# Designing a minibinder for a DUF1203 domain

How can a small protein grip a surface where greasy side chains lie among charged ones? Covering nonpolar groups is favorable, but burying a charge or a backbone polar group without a partner is costly. That is the problem posed by this site on a DUF1203 domain-containing protein from Actinomycetes.

Target sequence: MDVRAVPAEVLAGLRRADDAGRARAAETTEAGGHPLRCCLTRARPGDRIVLLSYAPLLRWAAETGCDPGPYLETGPVFVHAEPCAGHPGGWPAGFHGGHRVLRAYSADGRILGGRIGEPEELPLIAAELLADPANAVLHVRAVEYGCFLHEVRRA

Starting binder, 68 residues: GIPDYDYKDGISIFLYEDRKGKKYLLIYSNTPVDKETLKKMDEYAEEYKKEIGEEIIVVRNDNKGKVQ

The predicted pose of the binder on its target:
Amino acid sequence: MDVRAVPAEVLAGLRRADDAGRARAAETTEAGGHPLRCCLTRARPGDRIVLLSYAPLLRWAAETGCDPGPYLETGPVFVHAEPCAGHPGGWPAGFHGGHRVLRAYSADGRILGGRIGEPEELPLIAAELLADPANAVLHVRAVEYGCFLHEVRRA
Amino acid sequence: GIPDYDYKDGISIFLYEDRKGKKYLLIYSNTPVDKETLKKMDEYAEEYKKEIGEEIIVVRNDNKGKVQ
């Protein structure tokens, strides 16, 4: 399966103007720990990071040609302020600290359902969900506020 | 049956199950949360709890501006 950070070319655009139309100011994190969607790592103390508005279903629609309608699911994501090495693939070790939602979407970006699980269960749950061809893409999302973390696709 | 996802009044309602069979009802606002929105979220939680008829864990977003 394909575990994907936000692509570098998408982030280059977002760093200029995010999905709410704003140029966001970078900051230096003192404590670190922010889950970075550019590389699927946790920020280290001293990292330069930025909080961006991101609409993952807008990107899905741009890629697939579907009509996302009003269901863009724009929300906040932390990323490195500058381009970084990205995510090499596979489930990110040490990135998921607790329960996560795997939210399933149809080819036109409509929510079909999903599952919830501990970090070590996520690969198995994702494989089970993607075995159903109706599920075109999964989002890994946090539980409490539903913030987007990353996609999962069939390889 | 009870849908896995429902949307009403700017509120998204998800019913998820973990691998142990424990159910989670996640309720999110797609708009800023005010007292009226919180009241609707609580009403929907009670409706779903009644219809499901078993113990569930309810997660309700009432914090403005937090990022995970």
């Amino acid at each position: 399966m394909d575990v994907r950070a936000v692509p570098a070319e998408v982030l280059a655009g977002l760093r200029r103007a995010d999905d709410a139309g704003r140029a966001r100011a970078a900051e230096t994190t003192e404590a670190g720990g922010h889950p970075l969607r550019c590389c699927l790592t946790r920020a280290r103390p001293g990292d330069r990071i930025v909080l961006l508005s991101y609409a993952p279903l807008l990107r899905w629609a741009a890629e697939t040609g579907c009509d996302p309608g009003p269901y863009l699911e724009t929300g906040p994501v932390f990323v490195h302020a500058e381009p970084c090495a990205g995510h090499p693939g596979g489930w990110p070790a040490g990135f998921h600290g607790g329960h996560r939602v795997l939210r399933a979407y149809s080819a036109d970006g409509r929510i079909l359902g999903g599952r919830i699980g501990e970090p070590e269960e996520l690969p198995l749950i994702a494989a089970e969900l993607l075995a159903d061809p109706a599920n075109a893409v999964l989002h890994v999302r946090a539980v409490e506020y539903g913030c987007f973390l990353h996609e999962v696709r069939r390889a | 049956g009870i849908p896995d996802y429902d949307y009403k009044d700017g509120i998204s309602i998800f019913l998820y199950e973990d691998r142990k069979g424990k159910k989670y009802l996640l309720i999110y606002s797609n708009t800023p949360v005010d007292k009226e929105t919180l009241k609707k979220m609580d009403e929907y939680a009670e409706e779903y709890k009644k219809e499901i008829g078993e113990e569930i864990i309810v997660v309700r977003n009432d914090n403005k501006g937090k990022v995970q």

All structures and effects on binding here are computed from models, not measured. Each trial edits the binder and is compared with the current lead, initially the starting design.

## Trial 1: Y16K + Y24F + K66Y

Is Y16K + Y24F + K66Y likely to strengthen binding?

Prediction: No, it probably weakens it greatly. In the lead, binder strand residue Y16 lies against target V101, G114, R115 and I116, while binder Y24 meets target I116 and binder K66 meets target Y145. The variant has no reliable pose. Placing lysine near nonpolar groups and an arginine may be costly, but no edit is isolated.

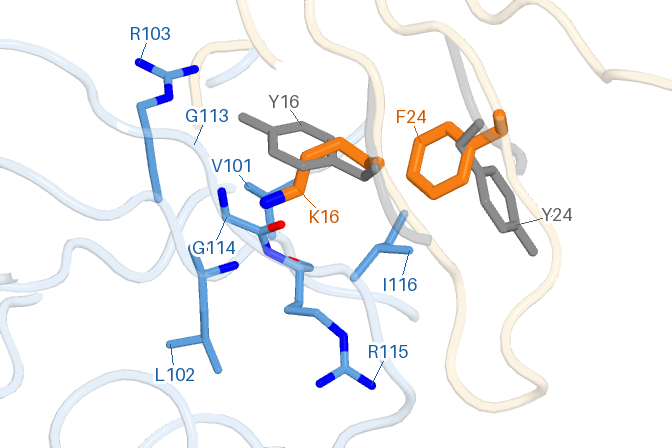
Y16K + Y24F laid onto the earlier pose near target V101, R115 and I116, with old side chains gray, new ones orange and target residues blue. Dashes in these pictures mark polar contacts in a single prediction; a bond that most other predictions lack is treated as absent in the text.

## Trial 2: R19I + L26M + V59A

Is R19I + L26M + V59A a gain, a loss or a wash?

Prediction: Loss. Binder loop residue R19, though near the like-charged target R115, rests on helix residues E121, L124 and I125 and forms a salt bridge with E128. Shorter, uncharged isoleucine retains only E121. Binder M26 still meets target V143, but A59 loses valine's hold on V143 and E144. Either loss could contribute.

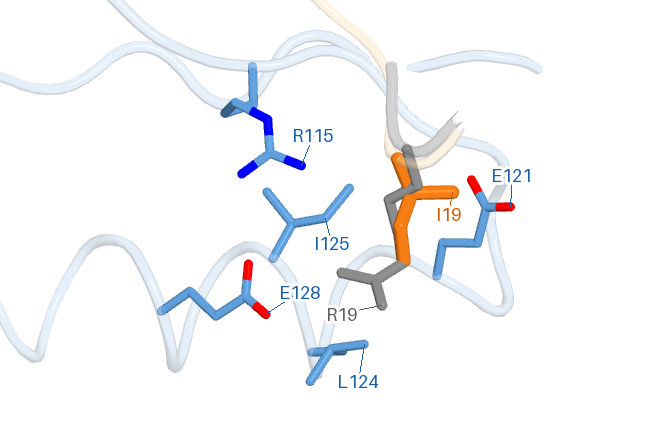
R19I beside target E121, L124, I125 and E128.

## Trial 3: N63K

Would N63K make the complex more or less stable?

Prediction: About equally stable. This binder loop asparagine rests against target Y145, which lysine only grazes. The contact appears to matter little, and the lead stands.

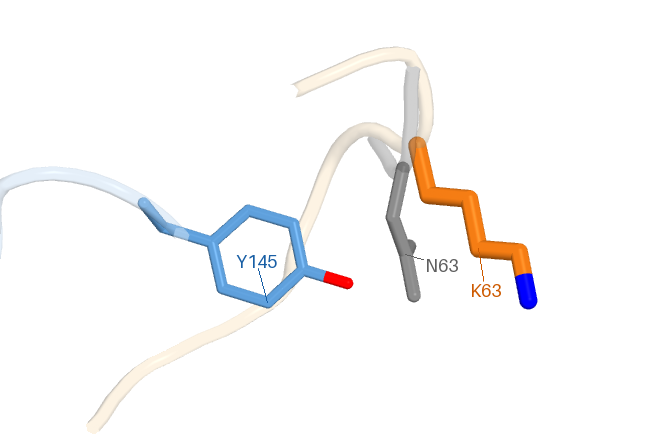
N63K beside target Y145.

## Trial 4: Y5E + D18F + V59A

Would Y5E + D18F + V59A be worth keeping?

Prediction: No, binding declines sharply. In the lead's strands, Y5 covers target I111, D18 meets I116, and V59 meets V143 and E144. The variant cannot be placed confidently. A charge beside isoleucine, a bulky new ring or lost valine packing could each be responsible.

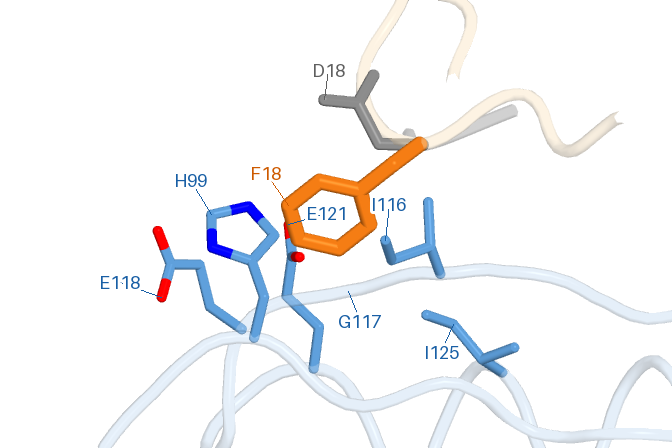
D18F laid onto the earlier pose near target H99, I116 and E121.

## Trial 5: Y24W

Is the Y24W variant a stronger binder?

Prediction: Yes, stronger. On the binder's third strand, tyrosine reaches only target I116, whereas tryptophan spans H99, I116 and V143. Its broader ring plausibly buries more of this largely nonpolar patch. Binder N61 also gains a hydrogen bond to the target's E144 backbone. This variant becomes the current lead.

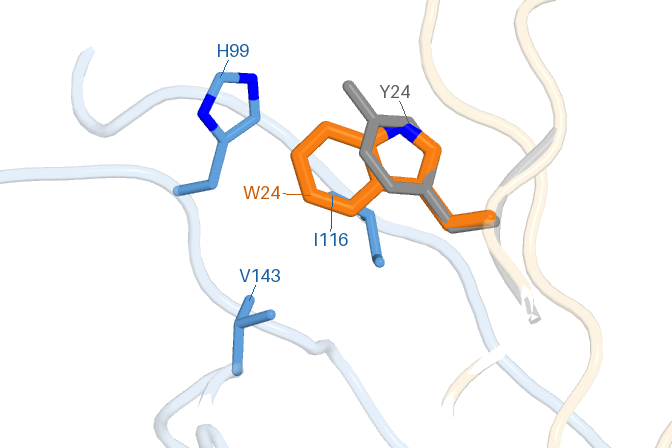
Y24W beside target H99, I116 and V143.

## Trial 6: Y7I + E17M + L26Y

Should Y7I + E17M + L26Y leave binding intact or change it?

Prediction: Change it, much for the worse. In the lead, Y7 touches target Y71, E17 makes backbone hydrogen bonds with R115 and I116, and L26 sits against I116 and V143. No dependable pose emerges for the variant. Methionine could keep those backbone bonds, so crowding by tyrosine at 26 is one possible cause.

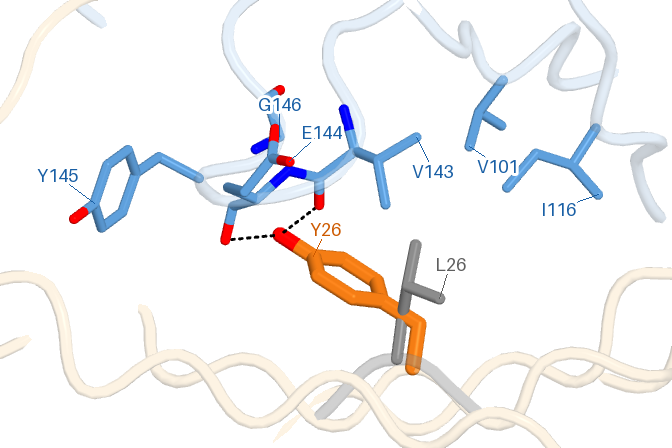
L26Y near target V101, I116 and V143.

## Trial 7: Y16F + D18R + W24Q

Is Y16F + D18R + W24Q likely to strengthen binding?

Prediction: No, it probably weakens it greatly. Binder Y16 now hydrogen-bonds to target R103, and phenylalanine has no hydroxyl to offer. Binder D18 skims target R115, which could repel an arginine, while glutamine removes the broad ring at 24. The variant's pose is too uncertain to separate these possibilities.

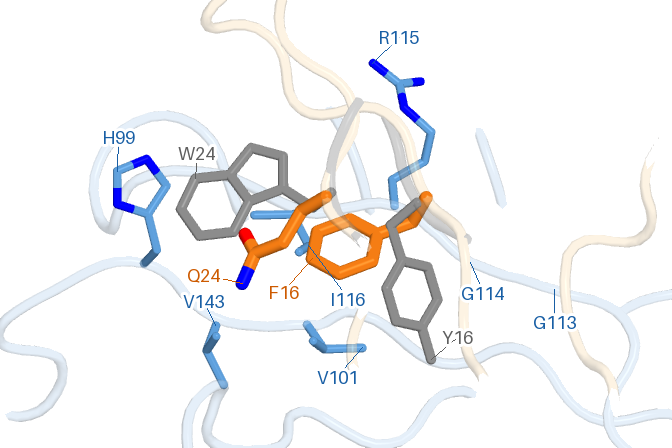
Y16F + W24Q laid onto the earlier pose near target H99, V101, I116 and V143.

## Trial 8: D18W + R19N + W24V

Is D18W + R19N + W24V a gain, a loss or a wash?

Prediction: A large loss. Binder W18 picks up target H99 and I116, but V24 retains only I116, and N19 loses the helix contacts and salt bridge. Binder Y16 and E17 also lose contacts with target R115, as V59 does with V143. A tryptophan at 18 apparently cannot compensate for all this.

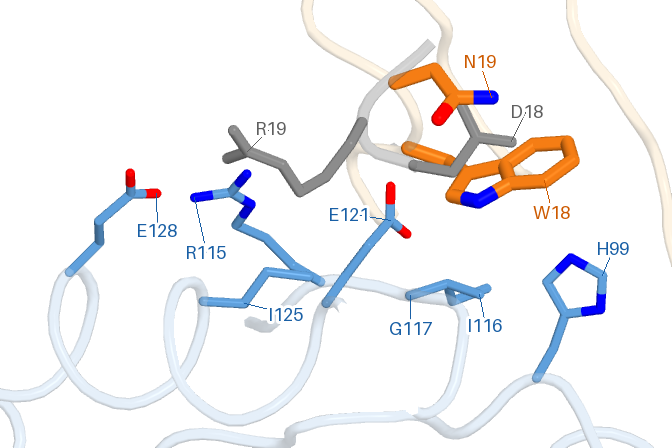
D18W + R19N near target H99, I116, E121 and E128.

## Trial 9: F14L + R19K + Y28L

Would F14L + R19K + Y28L make the complex more or less stable?

Prediction: Less stable. Binder strand residue F14 covers target R103 and I111, which leucine merely brushes. Binder K19 keeps the positive charge, yet meets only target E121 and loses the E128 salt bridge. At binder 28, leucine gives up tyrosine's hydrogen bond to the target's V143 backbone and its firm packing on Y145 and G146. All three contacts thin out, so the blame may be shared.

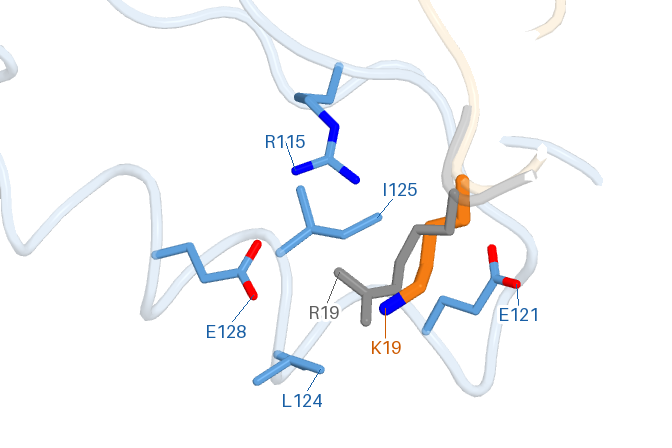
R19K beside target E121, L124, I125 and E128.

## Trial 10: F14D + W24Y + I52L

Would F14D + W24Y + I52L be worth keeping?

Prediction: No, binding declines steeply. Binder D14 forms a salt bridge with target R103 but leaves I111. Binder Y24 hydrogen-bonds to target H99 but leaves V143, and helix position 52 stays off the interface. Binder Y28 also loses its hydrogen bond, and R19 its contact with target E121. The new polar bonds seem a poor trade for aromatic packing.

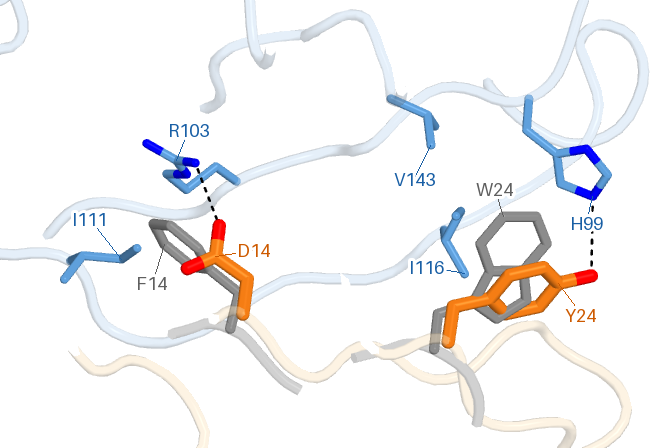
F14D + W24Y near target H99, R103, I111, I116 and V143.

## Trial 11: N63K

Is N63K a stronger binder now that W24 is present?

Prediction: No, it binds about as well. Binder N63 has no persistent contact in this lead, and lysine just skims target Y145. Binder V59 gains contact with target E144, to no evident benefit.

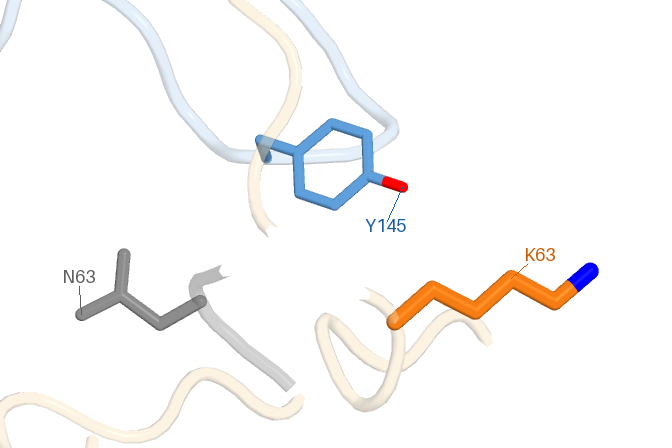
N63K near target Y145, with the old binder laid onto the new pose.

## Trial 12: K64N

Should K64N leave binding intact or change it?

Prediction: Leave it intact. Neither side chain at this binder loop position holds onto the target, which may explain why removing the charge matters little. The lead is unchanged.

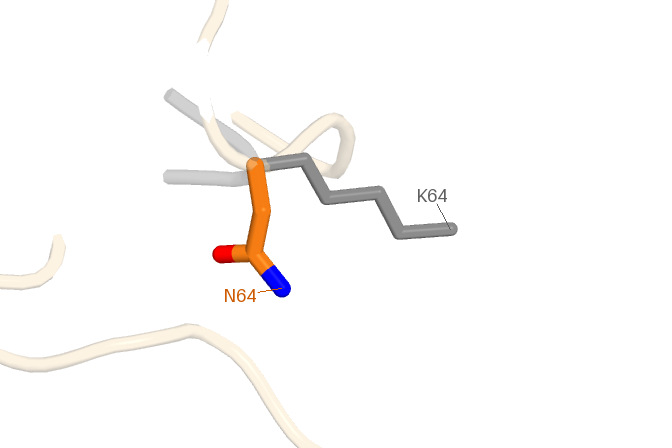
K64N, with no target residue near enough to draw.

## Trial 13: W24Y + E55P + I57V

Is W24Y + E55P + I57V likely to strengthen binding?

Prediction: No, it probably weakens it. Binder Y24 keeps target I116 but loses H99 and V143. Binder positions 55, in a loop, and 57, in a strand, make no lasting target contact before or after. Given trial 5, the smaller ring is the likeliest cause, though the other edits could affect the fold.

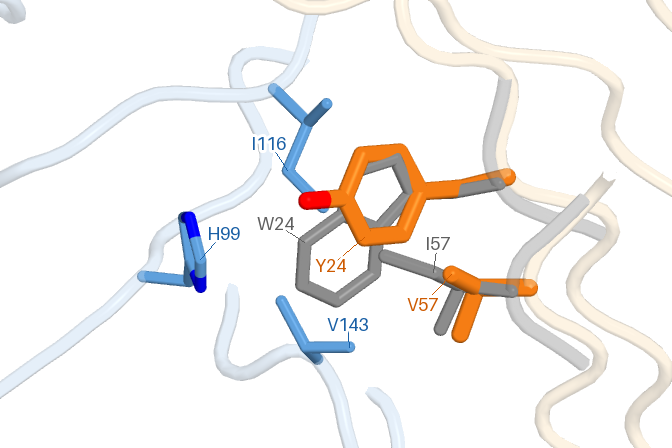
W24Y + I57V, with target H99, I116 and V143.

## Trial 14: S12D

Is S12D a gain, a loss or a wash?

Prediction: Wash. Neither serine nor aspartate on the binder's second strand steadily engages the target, so the added charge has no evident partner. The lead stands.

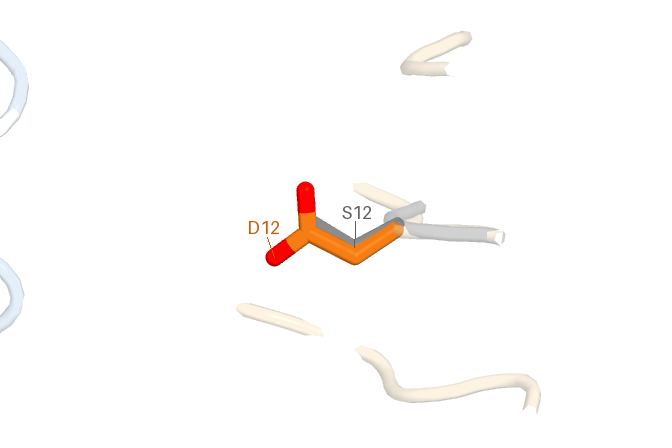
S12D, with no target residue within drawing range.

## Trial 15: E17D

Would E17D make the complex more or less stable?

Prediction: About equally stable. The shorter acid preserves the backbone hydrogen bonds with target R115 and I116, suggesting that the main chain does the work here. Binder V59 also picks up target E144. The lead keeps E17.

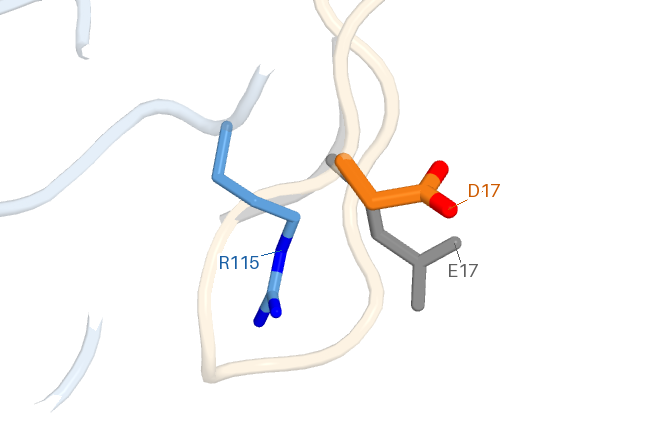
E17D beside target R115.

## Trial 16: Y28F + K66S + Q68N

Would Y28F + K66S + Q68N be worth keeping?

Prediction: No, binding declines. Without a hydroxyl, binder F28 loses the bond to the target's V143 backbone and contacts only G146. Binder S66 still meets target Y145. The binder's terminal Q68 hydrogen-bonds with target R37, E144 and Y145, whereas shorter asparagine only brushes P35, R37 and C147. The lost bonds at 28 and 68 are both plausible causes.

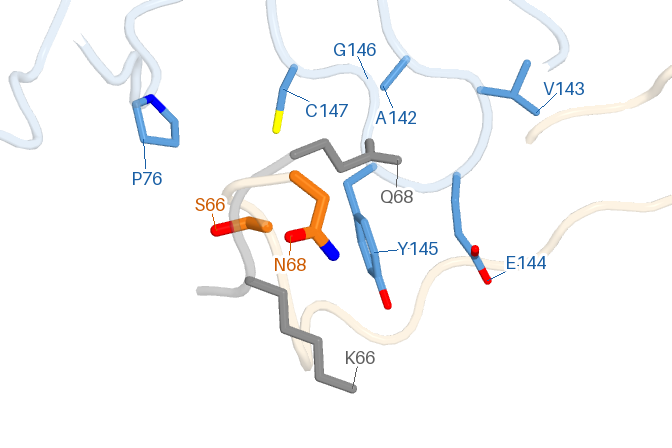
K66S + Q68N near target P76, E144, Y145 and C147.

## Trial 17: S12D + N63K + K64N

Is the S12D + N63K + K64N variant a stronger binder?

Prediction: Yes, stronger, although each edit alone is about neutral. Binder K63 grazes target Y145, and D12 and N64 make no consistent contact, so the contacts do not explain the gain. All three edits enter the current lead.

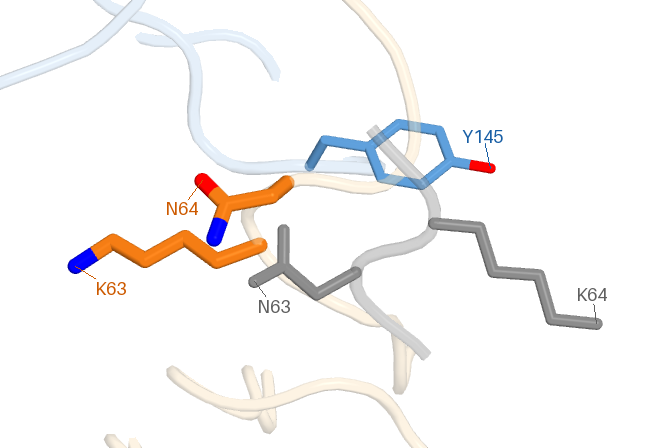
N63K + K64N near target Y145, with the old binder laid onto the new pose.

## Trial 18: D4P + L38K + V59I

Should D4P + L38K + V59I leave binding intact or change it?

Prediction: Change it, for the better. Binder loop residue D4 skims target L112 and G113, whereas proline settles against G113 and may stiffen the loop. Binder I59 offers an extra carbon to the same target V143 and E144, while helix position 38 stays off the interface. No edit can be credited alone, and all three are kept.

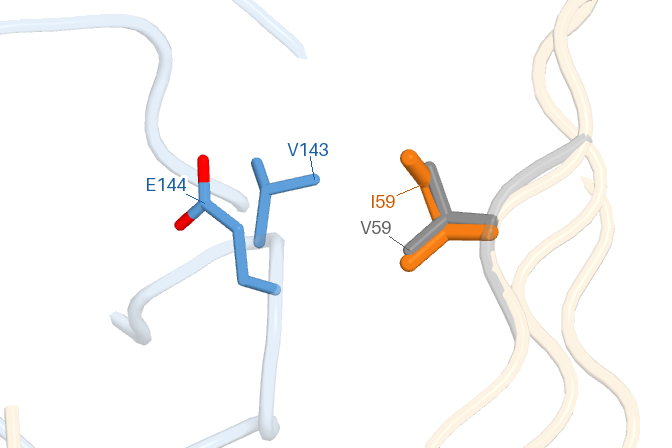
V59I beside target V143 and E144.

## The resulting design

The best design combines D4P + S12D + Y24W + L38K + V59I + N63K + K64N. It is predicted to bind far better than the start, with a confidently modelled interface. Here binder N64 also touches target P76 and forms a backbone hydrogen bond with Y145.

Final sequence: GIPPYDYKDGIDIFLYEDRKGKKWLLIYSNTPVDKETKKKMDEYAEEYKKEIGEEIIVIRNDKNGKVQ

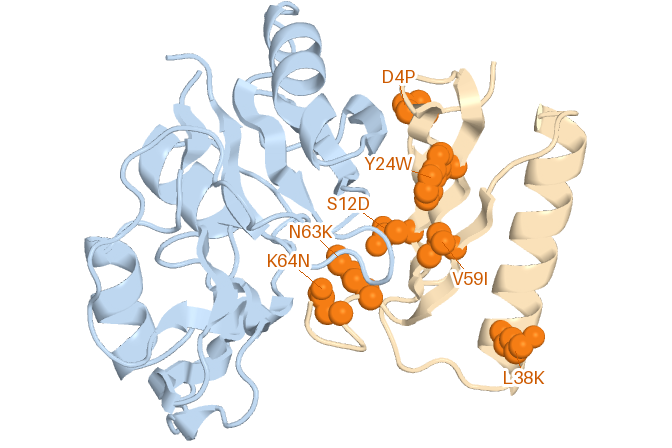
The final complex, with the target pale blue, the binder pale orange and changed side chains as orange spheres.

## What this target wants

The predictions favor broad rings on the binder's strands. The clearest case is W24 over target H99, I116 and V143. Binder Y5 and F14 cover target I111, while Y16 and Y28 combine packing with hydrogen bonds to target R103 and the V143 backbone. Aliphatic L26 and I59 suit target V143, and binder 17 pairs backbones with target I116, accepting either acid.

At the edges, the predictions favor long polar side chains: binder R19 reaching target E128, and Q68 bonding with E144 and Y145. Binder V67, never varied, covers target L51, P76 and F78.

The models argue against shrinking the rings, replacing them with charges, removing the tyrosine hydroxyls, replacing R19 or shortening Q68. Most of these warnings come from combined edits, so the cost of each remains uncertain.